# Nanobody mutations against the YsxB-like protein

The target is the YsxB-like protein: MIEATLTENTLDVKGHAGYDKPGKDIVCAAVSILIFTFCEVNKDRLEIETYNADEIAVRFEETVDTSYIKTGFSFMINEYPNNVKFSMSTE

Starting nanobody (both chains are numbered sequentially): QVQLVESGGGLVQAGGSLRLSCAASGFTFRVWRMEWYRQAPGKEREGVASIRGRGHGTRYADSVKGRFTISRDNAKNTVYLQMNSLKPEDTAVYYCNVFGFSLSRIVARYWGQGTQVTVSA

Predicted complex (target, then binder):
């Protein structure tokens, strides 16, 4: 299962979808491109602090627009509720 | 594709200095934390130093603290390891690495080929 947590200045994504074999997992690929695009568009206002291969940790300025990430993960949890979990923190 | 190329290794006497370089390409260098690892013969790879994308946050293994300095030049896509007061125990292949995007796994660790550092007594 992929577990994503979003705050006003961090995005933490950990685990694996387990939908299909590595290299063929359409759920992993979909989540990957969502994260890649978010990071590339906002590259001047973020850093990536990943420490292991099972987790990506992004720290970004609070002014970064996260509506793209929220919308993308909404699609993913609706279509793949057993493979993707998304949480928002109100801190 | 992510590419990491280390250079600057060599043979040096104990107490000497070397400066390692790692040239990076194929990804947005300035956003990613960069690391140096080393592997002595018959031992597992161990972390040596790391530096955050913007260069402010550094961490060091206890065994090298005060002797080694990690730095980066984001304009040149290069990370450095300045190694001073070298000891025979520092003899190893030194690798730079980065976590980077992987479409199939979200994130993966990428390694350079390594550069040999040999410190003679």
């Amino acid at each position: 299962m992929i577990e994503a947590t979003l705050t006003e200045n961090t995005l933490d994504v950990k685990g694996h979808a387990g939908y299909d074999k590595p290299g063929k997992d359409i759920v992993c690929a979909a989540v990957s491109i969502l994260i890649f695009t978010f990071c590339e568009v906002n590259k001047d206002r973020l850093e990536i602090e990943t420490y292991n291969a099972d987790e990506i940790a992004v720290r970004f300025e609070e002014t970064v627009d996260t509506s793209y990430i929220k919308t993308g993960f909404s699609f993913m949890i609706n279509e793949y509720p057993n493979n993707v979990k998304f949480s928002m923190s109100t801190e | 594709q992510v590419q990491l190329v280390e250079s600057g290794g060599g043979l040096v006497q104990a107490g000497g200095s070397l400066r390692l370089s790692c040239a990076a390409s194929g990804f947005t260098f300035r956003v990613w934390r960069m690391e140096w690892y080393r592997q002595a013969p018959g031992k597992e790879r161990e972390g040596v130093a790391s530096i955050r994308g913007r260069g402010h946050g550094t961490r060091y293994a206890d065994s090298v603290k005060g002797r080694f300095t990690i730095s980066r030049d984001n304009a040149k896509n290069t990370v450095y390891l300045q190694m001073n007061s070298l000891k025979p125990e520092d003899t190893a292949v030194y690798y730079c690495n980065v976590f980077g995007f992987s479409l199939s796994r979200i994130v993966a660790r990428y390694w350079g080929q390594g550069t040999q550092v040999t410190v003679s007594a």

All structures and binding effects described here come from computation, not measurement.

## Tyrosine in place of Ser102

Ser102, in the nanobody's CDR3, makes a backbone hydrogen bond to Ser32 on a target helix. Tyrosine here is predicted to weaken binding greatly, so the starting design remains the parent. No reliable bound pose emerges, though one plausible reason is that a large ring does not fit so close to the helix.

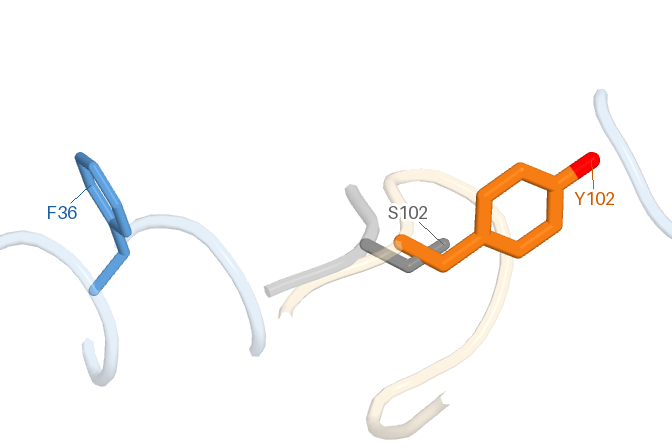
Tyrosine in place of Ser102 near target Phe36, with the old side chain gray, the new one orange and target residues blue. These views use one predicted model apiece and draw its polar contacts as dashes; some don't hold up in repeat predictions, and the text doesn't count them.

## Asparagine in place of Arg54, glycine in place of Ser102, methionine in place of Arg109

In the parent, Arg54 of CDR2 lies against target Glu47. In CDR3, Ser102 bonds to the target helix and Arg109 only grazes target Tyr51. The mutant is predicted to bind worse and is set aside. Its position on the target is uncertain, and the loss cannot be assigned to any one mutation.

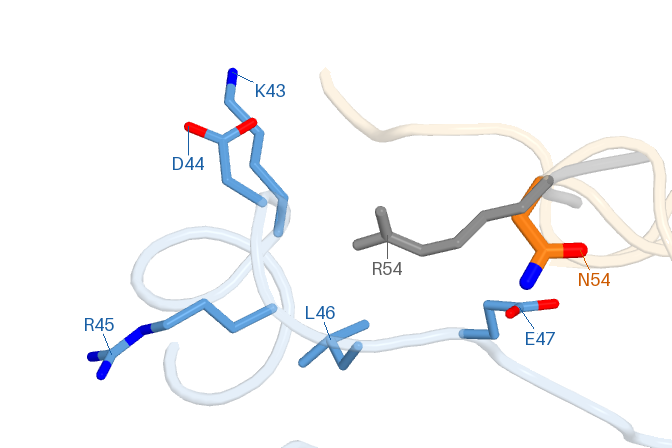
Asparagine in place of Arg54, overlaid on the parent's pose, with target residues Lys43 through Glu47.

## Aspartate in place of Arg54

This mutation reverses the charge of the CDR2 residue resting on target Glu47. It is predicted to be damaging and is not kept. There is no dependable pose to inspect, but a short, negative side chain probably suits a patch containing target Asp44 and Glu47 poorly.

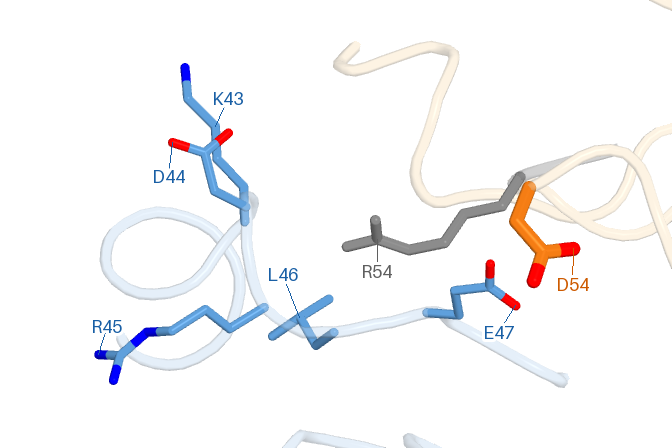
Aspartate in place of Arg54, with target residues Lys43 through Glu47.

## Leucine in place of Arg52

Arg52 in CDR2 forms salt bridges with target Glu47 and Glu49, but also sits near the like charge of target Arg59. Leucine is predicted to be tolerated, with no clear gain, and the parent stays.

Leu52 packs against target Glu49. Elsewhere, the nanobody's own Arg59 meets target Tyr51, and Phe101 reaches target Ile35. The added packing and relief from repulsion may offset the lost salt bridges.

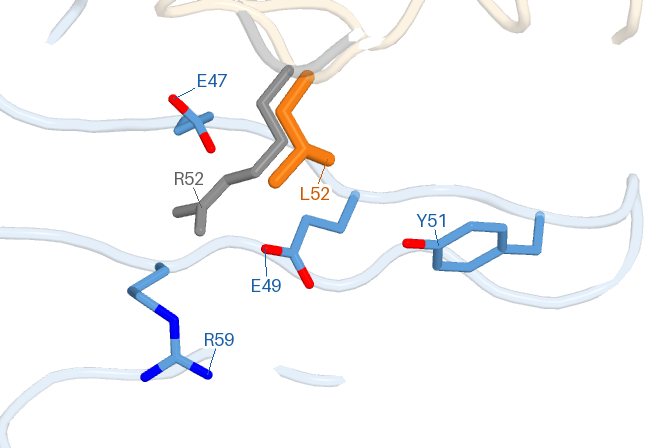
Leucine in place of Arg52, with target Glu47, Glu49, Tyr51 and Arg59.

## Glutamine in place of Arg109

Arg109 of CDR3 has only a glancing contact with target Tyr51. Predicted binding is essentially unchanged with glutamine, which is not adopted. Gln109 makes no persistent target contact, while Phe101 picks up target Ile35. Position 109 seems too peripheral for its charge to matter much.

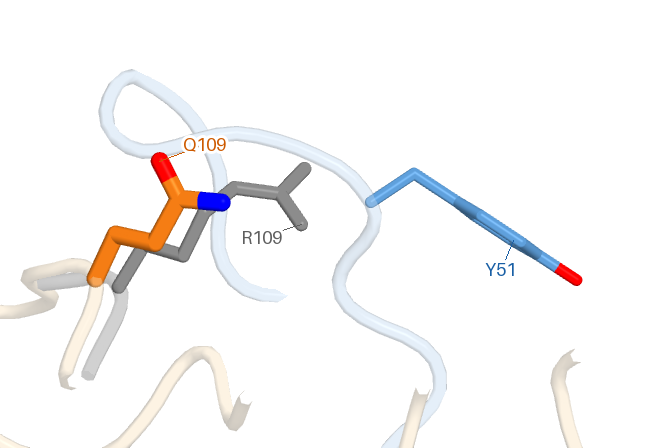
Glutamine in place of Arg109, beside target Tyr51.

## Lysine in place of Arg30

Arg30 in CDR1 forms a salt bridge with Asp44 in a target loop, close to the positive charge of target Lys43. Lysine is predicted to strengthen binding, and this mutant becomes the parent.

Lys30 keeps the salt bridge and packs along target Lys43, perhaps because its slimmer tip fits more easily beside that residue. Other nanobody residues adjust too: Trp32 meets target Thr50, Arg33 pairs with target Glu49, and Arg54 hydrogen-bonds to the backbone of target Lys43. Phe101 loses contact with target Ile56.

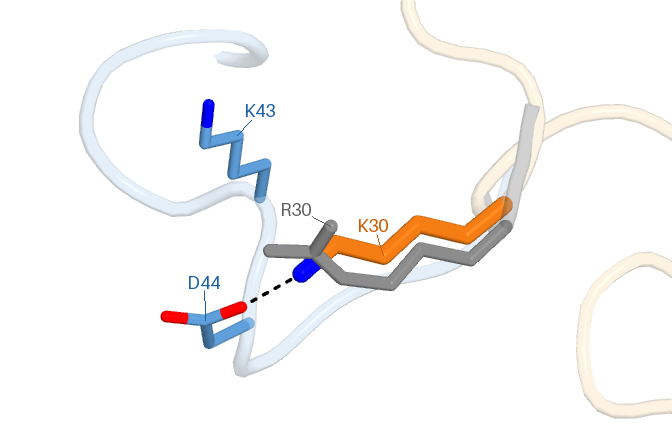
Lysine in place of Arg30, with target Lys43 and Asp44.

## Serine in place of Arg54, alanine in place of Gly100, proline in place of Phe101

Arg54 now bonds to the backbone of target Lys43 and Leu46 and rests on Glu47. In CDR3, Gly100 has no lasting target contact, while Phe101 sits among target Ile35, Phe36, Cys39 and Ile48. The combination is predicted to be severely damaging and is dropped.

No convincing pose is found. Shrinking the side chains at 54 and 101 could remove support from both loops, and alanine might restrict the CDR3 backbone, but these effects cannot be separated.

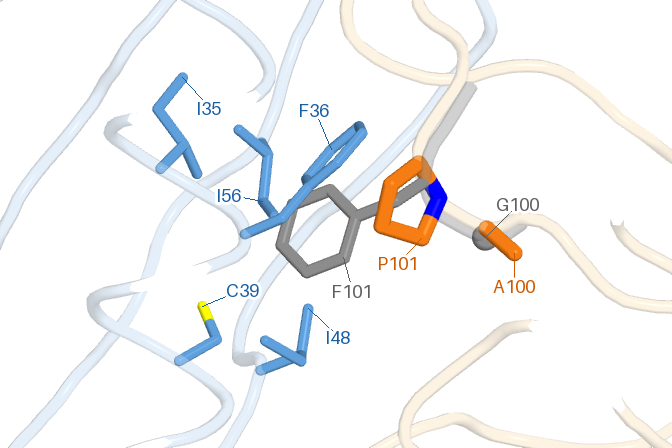
Proline in place of Phe101 and alanine in place of Gly100, with target Ile35, Phe36, Cys39, Ile48 and Ile56.

## Asparagine in place of Arg52, aspartate in place of Arg54, valine in place of Leu103

The two CDR2 arginines engage the target stretch from Lys43 to Glu49. Leu103 in CDR3 packs against target Ile33 and Phe36 and bonds through its backbone to Ser32. This mutant is predicted to bind much worse, leaving the parent unchanged.

It has no trustworthy pose. Aspartate at 54 was already unfavorable alone and likely contributes, while the shares of the other mutations are unknown.

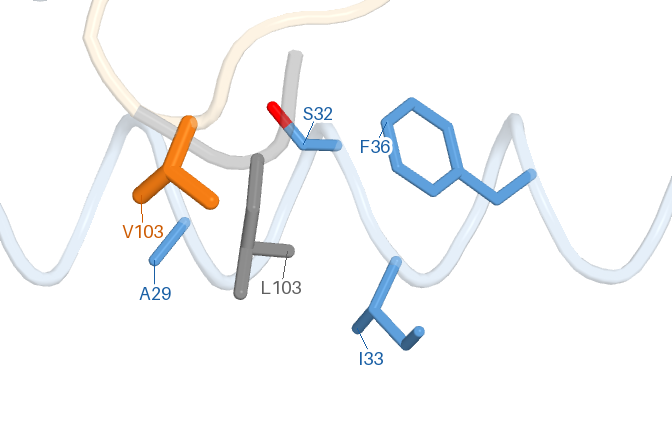
Valine in place of Leu103, overlaid on the parent's pose, with target Ala29, Ser32, Ile33 and Phe36.

## Tryptophan in place of Arg54

Arg54 covers target Glu47 and hydrogen-bonds to the backbone of target Lys43 and Leu46. Tryptophan is predicted to be advantageous and is carried forward.

Trp54 lies across target Asp44 and Glu47 and retains the bond to the Leu46 backbone. Its CDR2 neighbors also close in on target Glu47: Arg52 packs against it, and the Gly53 backbone and His56 hydrogen-bond to it. The position appears to need bulk and a hydrogen-bond donor more than a positive charge. Indole offers both, and aspartate neither.

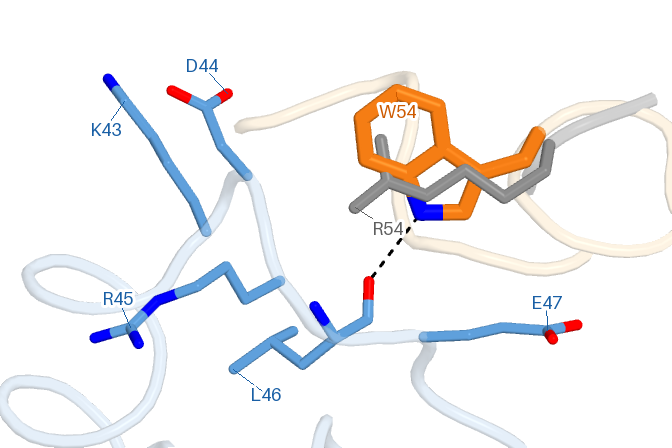
Tryptophan in place of Arg54, with target residues Lys43 through Glu47.

## Proline in place of Phe101, glutamate in place of Ser104, threonine in place of Val107

All three positions are in CDR3. Phe101 contacts target Ile35, Phe36, Cys39, Ile48 and Ile56, Ser104 brushes target Gly23 and Cys28, and Val107 rests on target Ala53 and Ile56. Together the mutations are predicted to strengthen binding, and all pass into the new parent.

Pro101 touches only target Phe36, which Trp32 now also reaches. Glu104 lies against target Gly23 and bonds to its backbone. Thr107 packs on target Thr50 and Glu55 and hydrogen-bonds to the backbone of Asn52, Asp54 and Glu55. Arg33 gains a backbone pairing with target Ile48, while Leu103 trades target Phe36 for Ser32 and Ile106 leaves target Ile2.

The new polar contacts may outweigh the lost aromatic packing, although no mutation can be credited individually. Proline at 101 also appeared in an earlier, strongly disfavored mutant, so its accompanying mutations seem to matter.

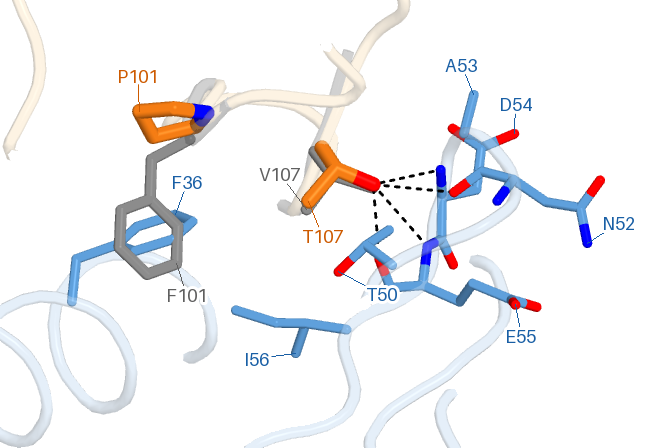
Threonine in place of Val107 and proline in place of Phe101, with target Phe36, Thr50 and Asn52 through Ile56.

## Proline in place of Gly53

Gly53 in CDR2 is only lightly in contact with target Glu47. With proline, the nanobody is predicted to bind worse, so glycine stays.

Pro53 packs against target Glu47, but Trp54 no longer does. Arg33 gains a salt bridge with target Glu49 while losing its backbone pairing with Ile48 and its contact with Tyr51. The rigid ring may reshape CDR2 enough to disturb its neighbors.

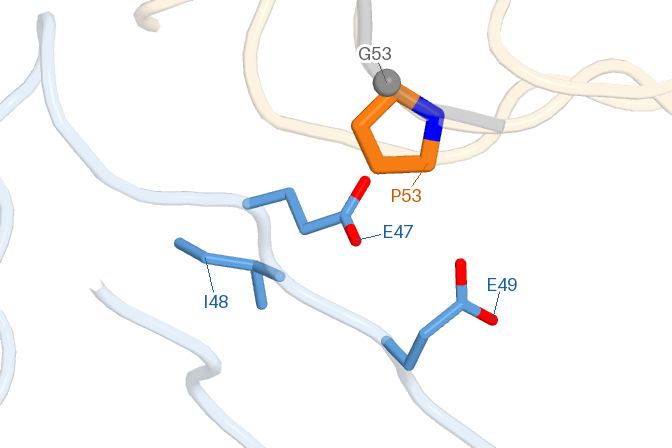
Proline in place of Gly53, with target Glu47, Ile48 and Glu49.

## Leucine in place of Ile106

Ile106 in CDR3 packs against target Glu55 and Ile56 and makes a backbone hydrogen bond to Ser32. The swap is predicted to leave binding about the same and is not retained.

Leu106 keeps that bond but shifts its packing to target Val13, Lys14, Ser32 and Asp54. Leu103 regains target Phe36, and Trp54 loses target Glu47. This looks like an even exchange of contacts.

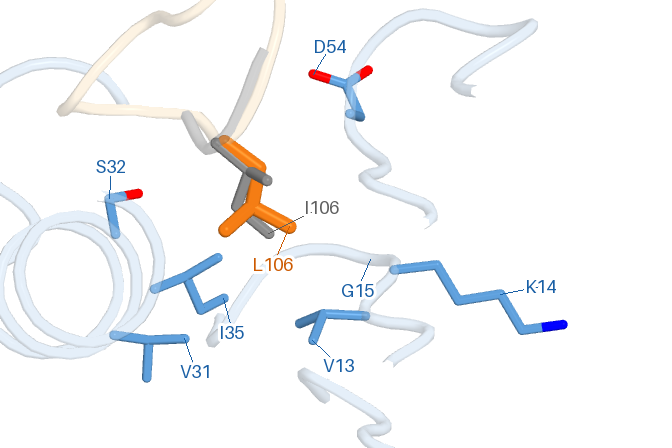
Leucine in place of Ile106, with target Val13, Lys14, Gly15, Val31, Ser32, Ile35 and Asp54.

## Asparagine in place of Ser102, leucine in place of Ile106, isoleucine in place of Ala108

Within CDR3, Ser102 now only skims target Ser32 and Phe36, Ile106 contacts target Ser32, Glu55 and Ile56, and Ala108 grazes target Ala53. The mutant is predicted to bind better and takes over as parent.

Leu106 packs against target Val13, Lys14, Ser32, Asp54 and Glu55, while Asn102 and Ile108 remain marginal contacts. Arg33 loses its bond to the backbone of target Thr50, and Trp54 loses target Glu47. The contacts do not explain the gain. Since leucine alone was neutral, one or both of its companions probably matter, perhaps by shaping the loop.

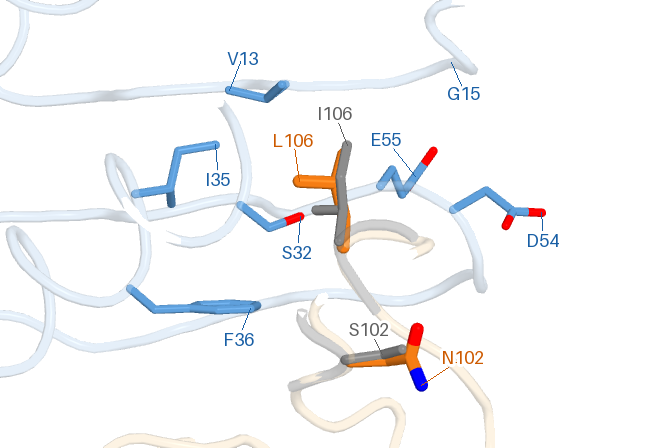
Leucine in place of Ile106 and asparagine in place of Ser102, with target Val13, Gly15, Ser32, Ile35, Phe36, Asp54 and Glu55.

## Glycine in place of Pro101

Pro101 in CDR3 rests against target Phe36. Glycine is predicted to weaken binding sharply and is rejected. The mutant cannot be placed on the target with confidence. Phenylalanine and proline both supply a nonpolar ring here, whereas glycine leaves nothing to pack and probably loosens the loop.

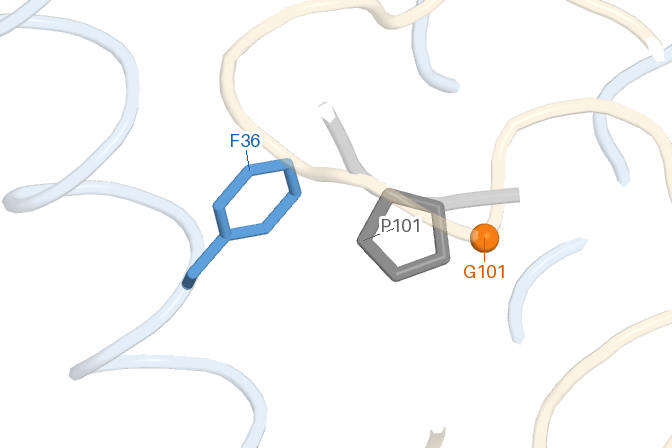
Glycine in place of Pro101, overlaid on the parent's pose, beside target Phe36.

## Proline in place of Gly53, aspartate in place of Trp54, isoleucine in place of Leu106

Gly53 grazes target Glu47, Trp54 covers target Asp44 and bonds to the Leu46 backbone, and Leu106 sits among target Val13, Lys14, Ser32, Asp54 and Glu55. These mutations are predicted to be highly damaging, and the parent is kept.

No clear binding mode remains. Proline at 53 and aspartate at 54 were each unfavorable in earlier parents, making them likelier causes than the conservative swap at 106.

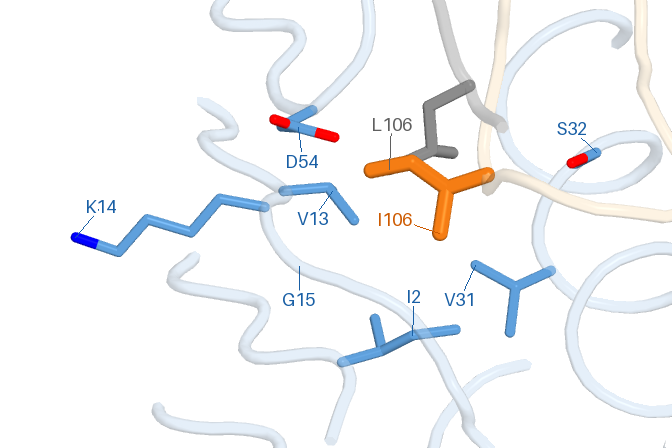
Isoleucine in place of Leu106, with target Ile2, Val13, Lys14, Gly15, Val31, Ser32 and Asp54.

## Leucine in place of Thr107

Thr107 in CDR3 packs against target Thr50, Glu55 and Ile56 and hydrogen-bonds to the backbone of Asn52, Asp54 and Glu55. Leucine is predicted to weaken binding and is not taken up.

Leu107 still touches target Thr50 and Ile56, but those hydrogen bonds disappear. Arg33 loses its backbone pairing with target Ile48, and both Arg33 and Phe99 leave target Tyr51. New contacts from Trp32, Arg33 and Arg52 apparently do not compensate. A small hydroxyl-bearing residue seems to suit this target loop better than a larger hydrocarbon.

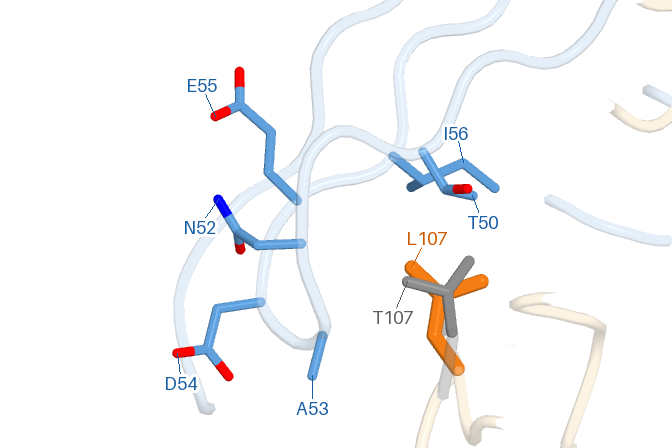
Leucine in place of Thr107, with target Thr50 and Asn52 through Ile56.

## The final design

The best design overall carries Lys30, Trp54, Pro101, Asn102, Glu104, Leu106, Thr107 and Ile108. It is predicted to bind much better than the starting nanobody, with a confidently modelled interface.

Final sequence: QVQLVESGGGLVQAGGSLRLSCAASGFTFKVWRMEWYRQAPGKEREGVASIRGWGHGTRYADSVKGRFTISRDNAKNTVYLQMNSLKPEDTAVYYCNVFGPNLERLTIRYWGQGTQVTVSA

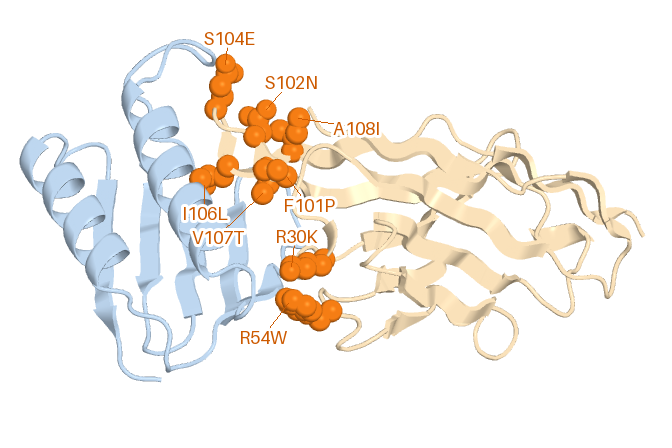
The whole final complex, with the target pale blue, the nanobody pale orange and side chains that differ from the start as orange spheres.

## What this target wants from a binder

Along the target stretch from Lys43 to Glu49, the predictions favor backbone pairing of nanobody Val31 and Arg33 with Ile48, lysine at 30 for the salt bridge to Asp44, and a large hydrogen-bond donor at 54, with tryptophan the best tried. The salt bridges from Arg52 appear replaceable.

Against the target helix bearing Ser32 and Phe36, the modelled interface uses nonpolar side chains at nanobody positions 101, 103 and 106, with either leucine or isoleucine accepted at 106. At the target loop from Thr50 to Asp54, the predictions favor threonine at 107 to bond with the backbone, alongside packing from Phe99 and a salt bridge from Arg105 to target Asp54. Glu104 reaches target Gly23, though its separate value is untested.

The predictions argue against proline at nanobody position 53, aspartate at 54, glycine at 101, tyrosine at 102 and leucine at 107.